# Mutating a minibinder against a phosphotyrosine protein phosphatase I domain

The target is a phosphotyrosine protein phosphatase I domain-containing protein from unclassified Desulfuromonadales.

Target sequence: MKQRALFLCTDGSCLSPMAAALVNLDFGDRLQTFCAAVTLSSLDPHAAAVTAELGIDIARLAPAPLNHYEREPFDYVITLSDQATDRCPLYFGGVKRQPMSFSDPSLTKGSEEQILAAFRATRDILRQQLGDFFRQQLAQQ

Starting binder: SREELEDELGIYQRALARYQEQYSEYLQGKAPELSEKDVAFIIEMIAKFSGDIAEVKRALAAQ

Backbone model:
């Protein structure tokens, strides 16, 4: 039975769908991933573009409001921004939330190339840091 | 299906047990990090999962 991991960010436009998709790519044989937001917004097309470079279609992910998941258990609840941490109950899904805040690449100003580079960097940092976290957690089991 | 309901029941029972353990620790004074708001949320979740469990058990009995 797969463990269940919820990723929560502020608006669902990039961080939580990217995190859920990347963790599913690397750990989908052992983890089922979910994404949520404090206040839903549309998926950022740059997030879709940089994850498509890895063969992932995150447009199929539908982040939900946090309260959609309040009746579900999780083994991990990871808050990806300070606002997400502040708004998430200390215990959600039966577990203590784990803050792991990342910079929001959607705030990047510049050319299309500069914006994509910021999203790519965020994608790679998410994959590295969440990958390190789950490798450690799953090794202890 | 019956298998889907049994899986749902297990999910809800696991969540309820986790919240009940947190509430028990609070009552024993072992959870100082929990605010009154956190405790209110835990109590609400115990009630919600208890209701979900009862509903699934009724559906299983109707199989």
């Amino acid at each position: 039975m797969k463990q269940r991991a919820l990723f929560l960010c502020t608006d669902g436009s990039c961080l939580s769908p990217m995190a859920a998709a990347l963790v599913n790519l690397d750990f989908g044989d052992r983890l089922q991933t979910f994404c949520a937001a404090v206040t839903l917004s549309s998926l950022d097309p740059h997030a879709a573009a940089v994850t498509a470079e890895l063969g992932i279609d995150i447009a199929r992910l539908a982040p939900a409001p946090l309260n959609h998941y309040e009746r579900e258990p999780f083994d991990y609840v990871i808050t990806l921004s300070d606002q997400a941490t502040d708004r998430c109950p200390l215990y959600f899904g039966g577990v203590k939330r784990q803050p792991m805040s990342f910079s929001d690449p959607s705030l990047t100003k510049g050319s299309e190339e500069q914006i994509l580079a910021a999203f790519r960097a965020t994608r790679d940092i998410l994959r590295q840091q969440l990958g390190d976290f789950f490798r450690q957690q799953l090794a202890q089991q | 299906s019956r298998e889907e309901l049994e899986d749902e029941l297990g999910i809800y029972q696991r969540a309820l047990a986790r919240y009940q353990e947190q509430y028990s620790e609070y009552l024993q004074g072992k959870a100082p990090e929990l605010s009154e708001k956190d405790v209110a949320f835990i109590i609400e979740m115990i009630a919600k999962f208890s209701g979900d469990i009862a509903e699934v058990k009724r559906a299983l009995a109707a199989q």

All structures and binding outcomes here are computed predictions, and none has been measured.

Step 1. F49Y in the binder would impair recognition of the target. True? Not true; predicted recognition stays about steady. The mutation adds a hydroxyl to a ring in helix 2, but neither version settles reliably on the target, so no contacts can be assigned. The starting design remains the running best.

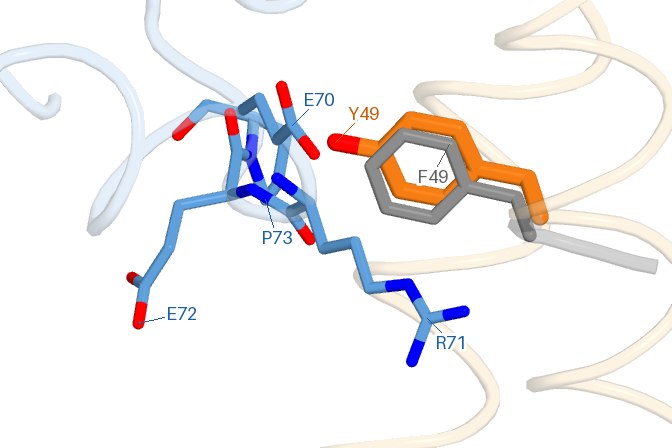
F49Y near target E70, R71, E72 and P73, with the old side chain gray, the new one orange and target residues blue. Dashes in these pictures mark polar contacts in a single prediction; the discussion ignores those that don't recur across predictions.

Step 2. Does R14F reduce the binder's affinity for the target? No, predicted affinity is about the same. Exchanging a positive charge for an aromatic ring in helix 1 leaves the binder's placement uncertain, and the mutation is dropped.

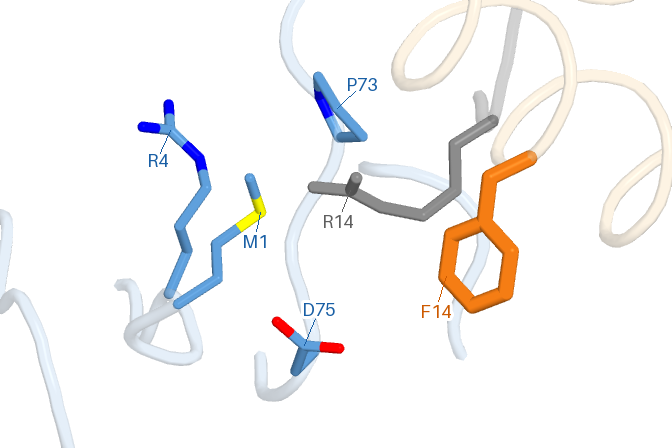
R14F with target M1, R4, P73 and D75.

Step 3. What is the predicted binding consequence of I11R+R18F+F49W? Decline. The mutations add a charge and remove another in helix 1, and enlarge a ring in helix 2. With no dependable model of either complex, contacts cannot explain the loss. All three are discarded.

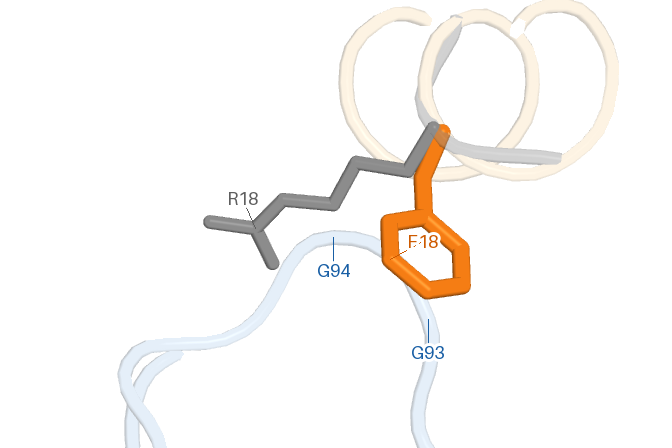
R18F with target G93 and G94, the old binder laid onto the new pose.

Step 4. Could you tell me whether R14E loses or gains affinity relative to the running best? Neither, to judge by the prediction. Reversing this helix 1 charge does no more than removing it did to define a binding mode, so the binder keeps R14.

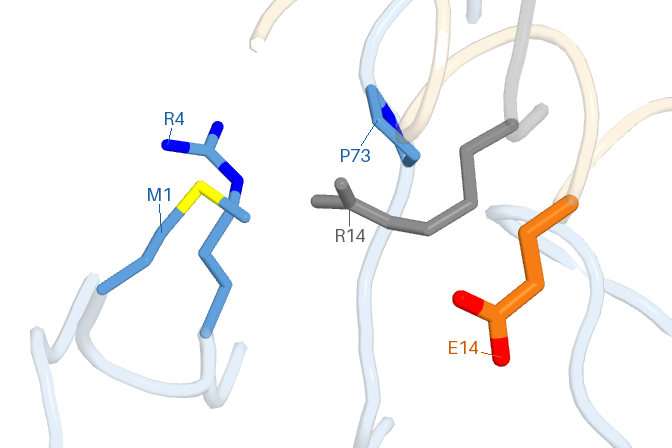
R14E with target M1, R4 and P73.

Step 5. May I ask whether A15Y binds less or more avidly than the running best? About equally avidly, as modelled. A much larger side chain in helix 1 still yields no trustworthy placement, and the starting design stands.

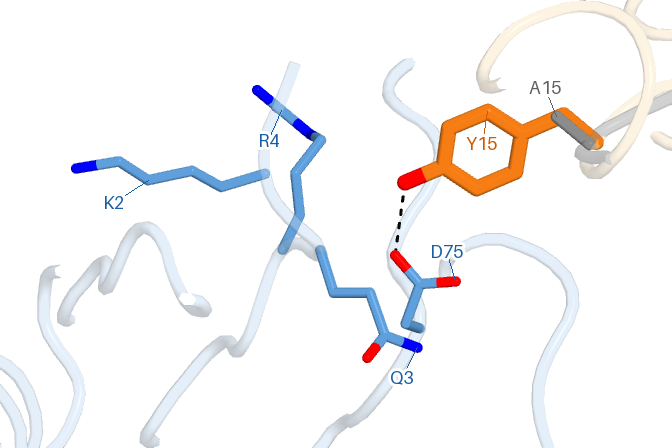
A15Y with target K2, Q3, R4 and D75, the old binder laid onto the new pose.

Step 6. Is I11M+M45D+E55A likely to hurt the interaction? No, it is predicted to help greatly, and this becomes the running best. The binder now has a well-defined position. Its M11, in helix 1, lies against target R4 and P73, where a flexible, unbranched side chain may fit better than isoleucine. In helix 2, D45 only grazes target E70 and G93, and A55 makes no lasting contact. Because the mutations arrive together, none can claim the gain alone.

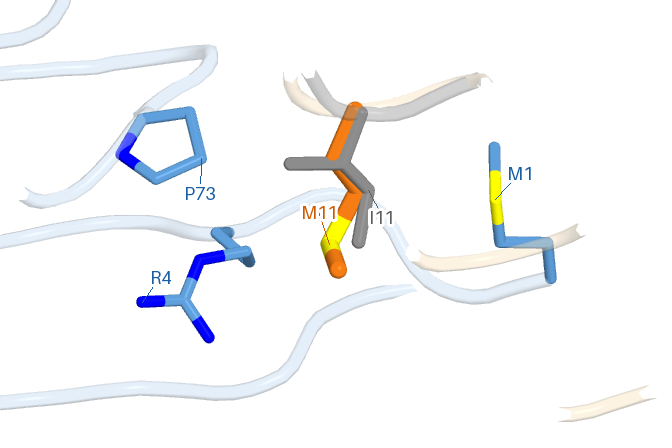
I11M with target M1, R4 and P73, the old binder laid onto the new pose.

Step 7. R18F would impair recognition by this new running best. True? True; predicted recognition is severely impaired. Binder R18, in helix 1, forms a salt bridge with target D75, hydrogen-bonds to the backbone of F74 and rests against G94 and V95. Phenylalanine offers bulk but neither polar interaction, which probably explains why the binder's placement becomes uncertain again. R18 stays.

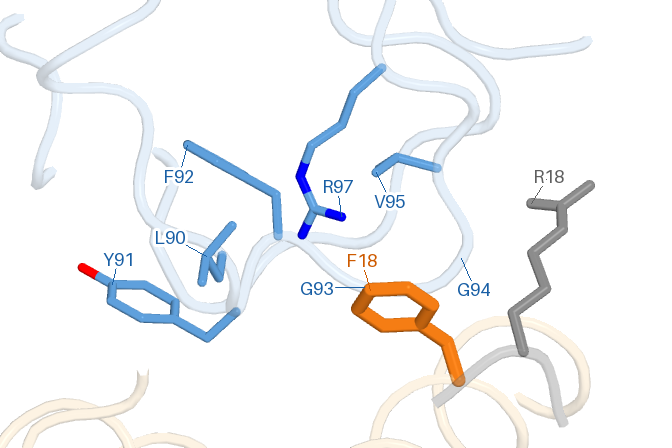
R18F with the target stretch from L90 to V95, plus R97.

Step 8. Does R18E reduce affinity? Yes, predicted affinity falls sharply, and again no reliable complex emerges. Glutamate would face target D75 with a like charge and cannot donate a hydrogen bond to the F74 backbone. Since neutral phenylalanine also fares badly, losing arginine's interactions seems sufficient explanation, even without repulsion. The running best is unchanged.

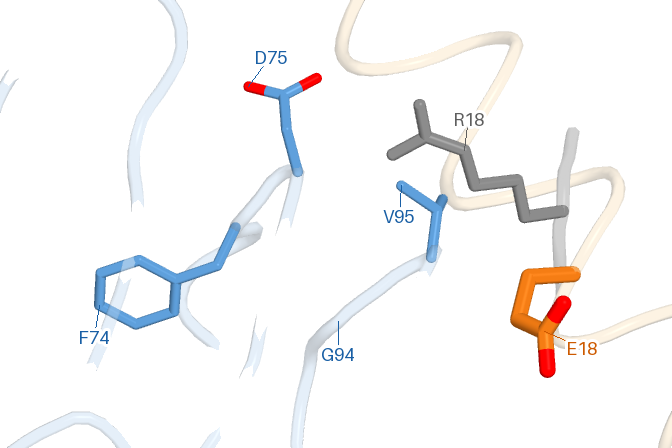
R18E with target F74, D75, G94 and V95.

Step 9. What verdict describes the predicted effect of M11N+L34Y+I42F on binding? Decline. Binder N11 still meets target R4 and P73, but is shorter and more polar than methionine. In the binder's loop, L34 touches target L90 and Y91, whereas Y34 reaches only Y91. F42, in helix 2, keeps isoleucine's contact with that tyrosine. Elsewhere, binder Q22 shifts its hydrogen bond from target Y91 to the G94 backbone, and binder D45 gains a salt bridge with target R71. Poorer nonpolar packing is a plausible cause, though no single mutation can be blamed. None is kept.

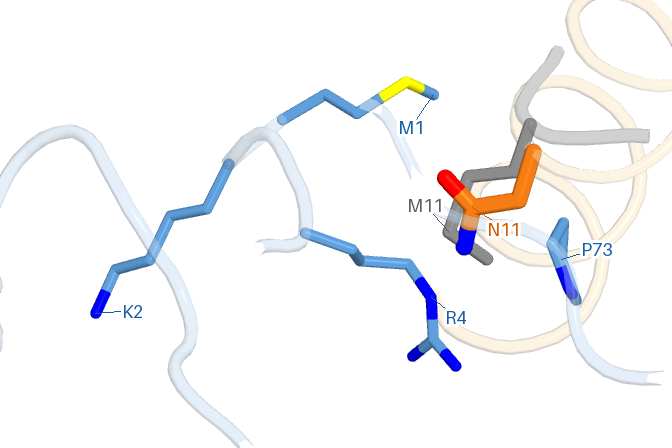
M11N with target M1, K2, R4 and P73.

Step 10. Would you tell me whether F41W loses or gains affinity? It gains predicted affinity and becomes the running best. Binder F41, in helix 2, sits against target P89 and F92. Tryptophan preserves those contacts, extends to target E70 and hydrogen-bonds to the Y91 backbone. The site appears to suit a broader ring with an NH donor, which phenylalanine lacks.

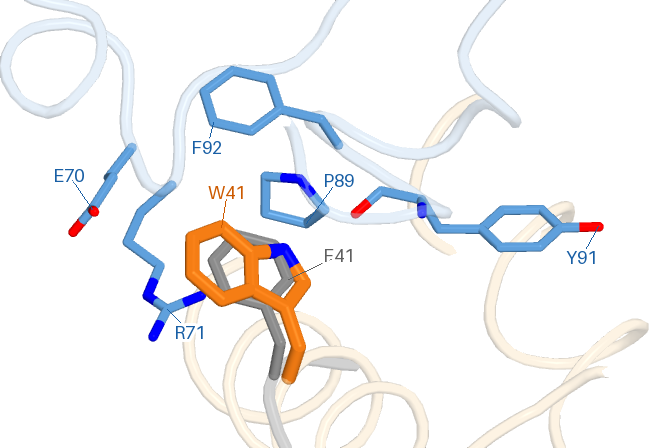
F41W with target E70, R71, P89, Y91 and F92.

Step 11. Does Y19N bind less or more avidly than the running best? Far less avidly, according to the prediction. Binder Y19, in helix 1, lies over target G93 and G94 and hydrogen-bonds to the backbone of both. Glycines leave their backbone exposed, so a flat ring with a polar tip can approach closely. Asparagine seems too short, merely brushing G94. A new contact between binder W41 and target R71 does not compensate, and Y19 is retained.

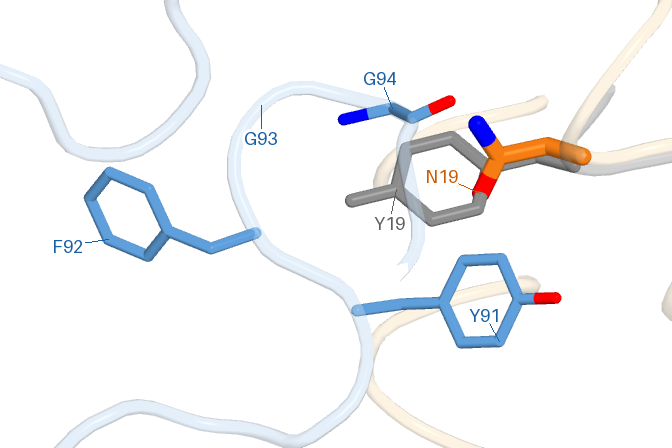
Y19N with target Y91, F92, G93 and G94.

Step 12. Could you let me know whether D7Q+Y19H is likely to hurt the interaction? Yes, it is predicted to hurt. In helix 1, Q7 makes fuller contact with target M1 than the glancing D7 does. Binder H19 meets target Y91 and G94 and keeps the hydrogen bond to the G94 backbone, but loses G93. Binder W41 again reaches target R71. The smaller ring may replace tyrosine only partly, although D7Q could also contribute. Both mutations are dropped.

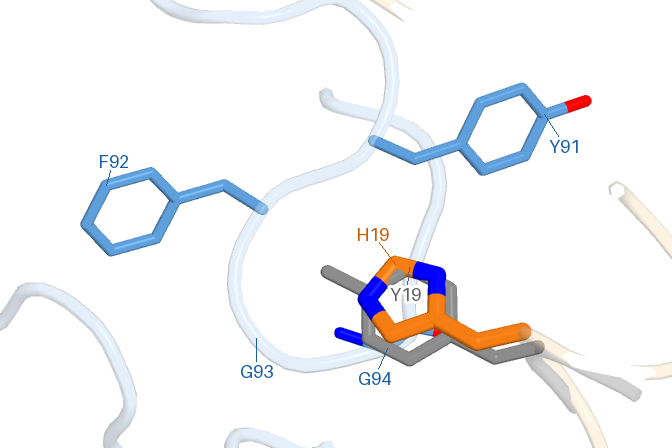
Y19H, from D7Q+Y19H, with target Y91, F92, G93 and G94.

Step 13. Y12F+Y19H would impair recognition. True? True, predicted recognition is impaired. Binder F12, in helix 1, touches target P73 just as tyrosine does, while H19 repeats its contacts from step 12, again missing target G93. Binder W41 picks up target R71, and binder D38 loses target L90. Y19H is the shared suspect in both declines, though it is never tested alone. The running best stands.

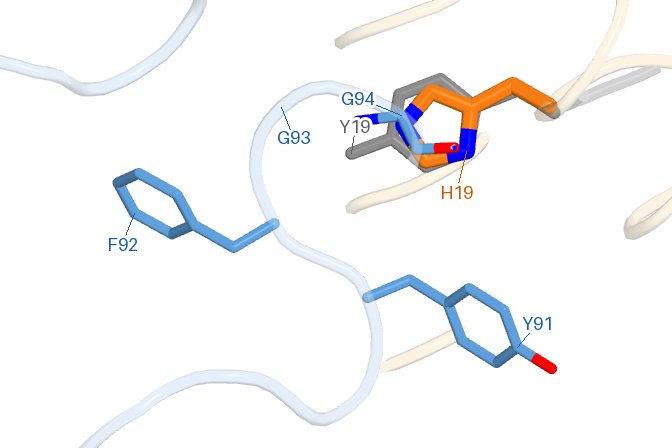
Y19H, from Y12F+Y19H, with target Y91, F92, G93 and G94.

Step 14. Does Y12R reduce affinity? No, it raises predicted affinity and is carried forward. Binder R12 leans on target P73 as tyrosine does, so that contact apparently needs no aromatic ring, while binder F49 loses touch with target G93. These contacts do not explain the gain. A positive charge near target E72 might help, but no salt bridge is evident at this step.

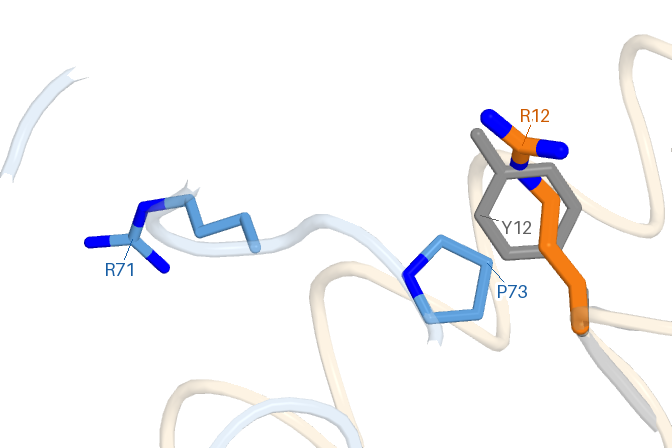
Y12R with target R71 and P73.

Step 15. What does D45M+G51A do to predicted binding? Improvement. This is the new running best. Restoring the original methionine in helix 2 trades the salt bridge between binder D45 and target R71 for a faint touch on target E70. Binder A51 has no persistent target contact, though alanine generally stabilizes a helix better than glycine. Around them, binder R12 gains a hydrogen bond to the target R71 backbone, and binder K48 pairs with target E70. Binder E44 leaves target R71 and ends up near the like-charged E70. Binder R14 loses its salt bridge with target D75, and binder I42 its contact with target Y91. The gain could come from this rearrangement or a steadier helix, and cannot be credited to either mutation alone.

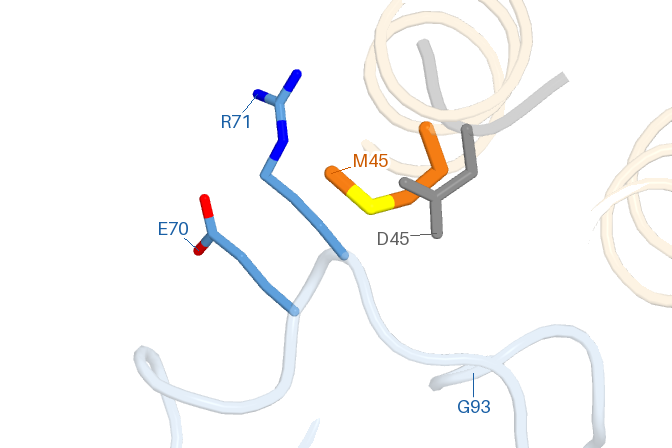
D45M with target E70, R71 and G93.

Step 16. Could you say whether D7V+M11F+A15S loses or gains affinity? Neither; predicted affinity is about level. All three mutations lie in helix 1. V7 keeps the contact with target M1, and F11 adds M1 to its partners R4 and P73. S15 stays against target P73 and gains a hydrogen bond to the G93 backbone, while binder R14 recovers its salt bridge with target D75. The extra contacts bring no net benefit, perhaps because valine and serine are weaker helix formers. The mutations are not kept.

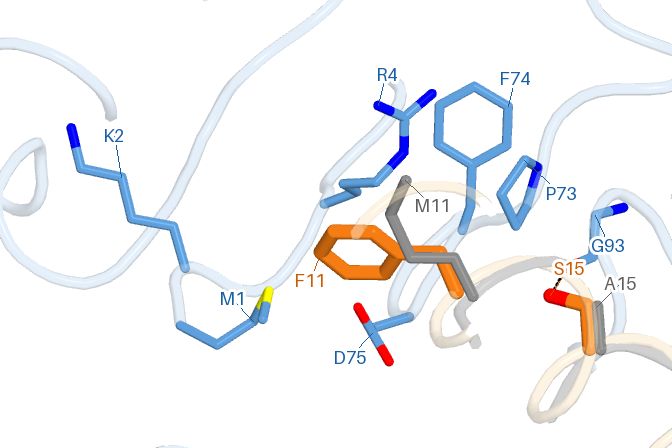
M11F and A15S with target M1, K2, R4, P73, F74, D75 and G93.

The best design overall comes from step 15. It differs from the start by I11M+Y12R+F41W+G51A+E55A, is predicted to bind far better and has a confidently modelled interface.

Final binder: SREELEDELGMRQRALARYQEQYSEYLQGKAPELSEKDVAWIIEMIAKFSADIAAVKRALAAQ

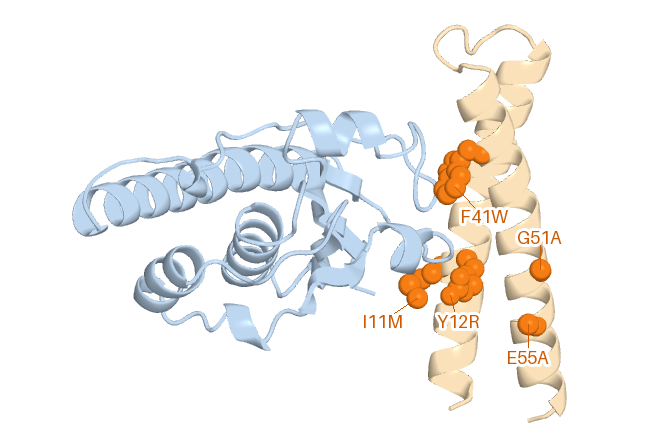
The final complex, with the target pale blue, the binder pale orange and side chains that differ from the start as orange spheres.

What does this target want from a binder? The predictions favor side chains that combine packing with hydrogen bonds to the exposed backbone of its loops, R71 to D75 and P89 to V95. Single mutations give the strongest support to three binder positions: arginine at 18 for target F74 and D75, tyrosine at 19 for target G93 and G94, and tryptophan at 41 for target P89, Y91 and F92. They also favor arginine over tyrosine at 12, which in the final model meets target P73, the R71 backbone and, through a salt bridge, E72.

With less direct evidence, the models favor nonpolar side chains at binder 11, 15 and 49 around target P73, and leucine at 34 beside target Y91. Binder Q22 hydrogen-bonds to that tyrosine, while binder K48 and D52 complement target E70 and R71. The predictions argue against an aromatic or acidic replacement for R18 and against shortening Y19. They also caution against choosing by contacts alone, since a design that gives up salt bridges can improve while one that gains contacts stays level.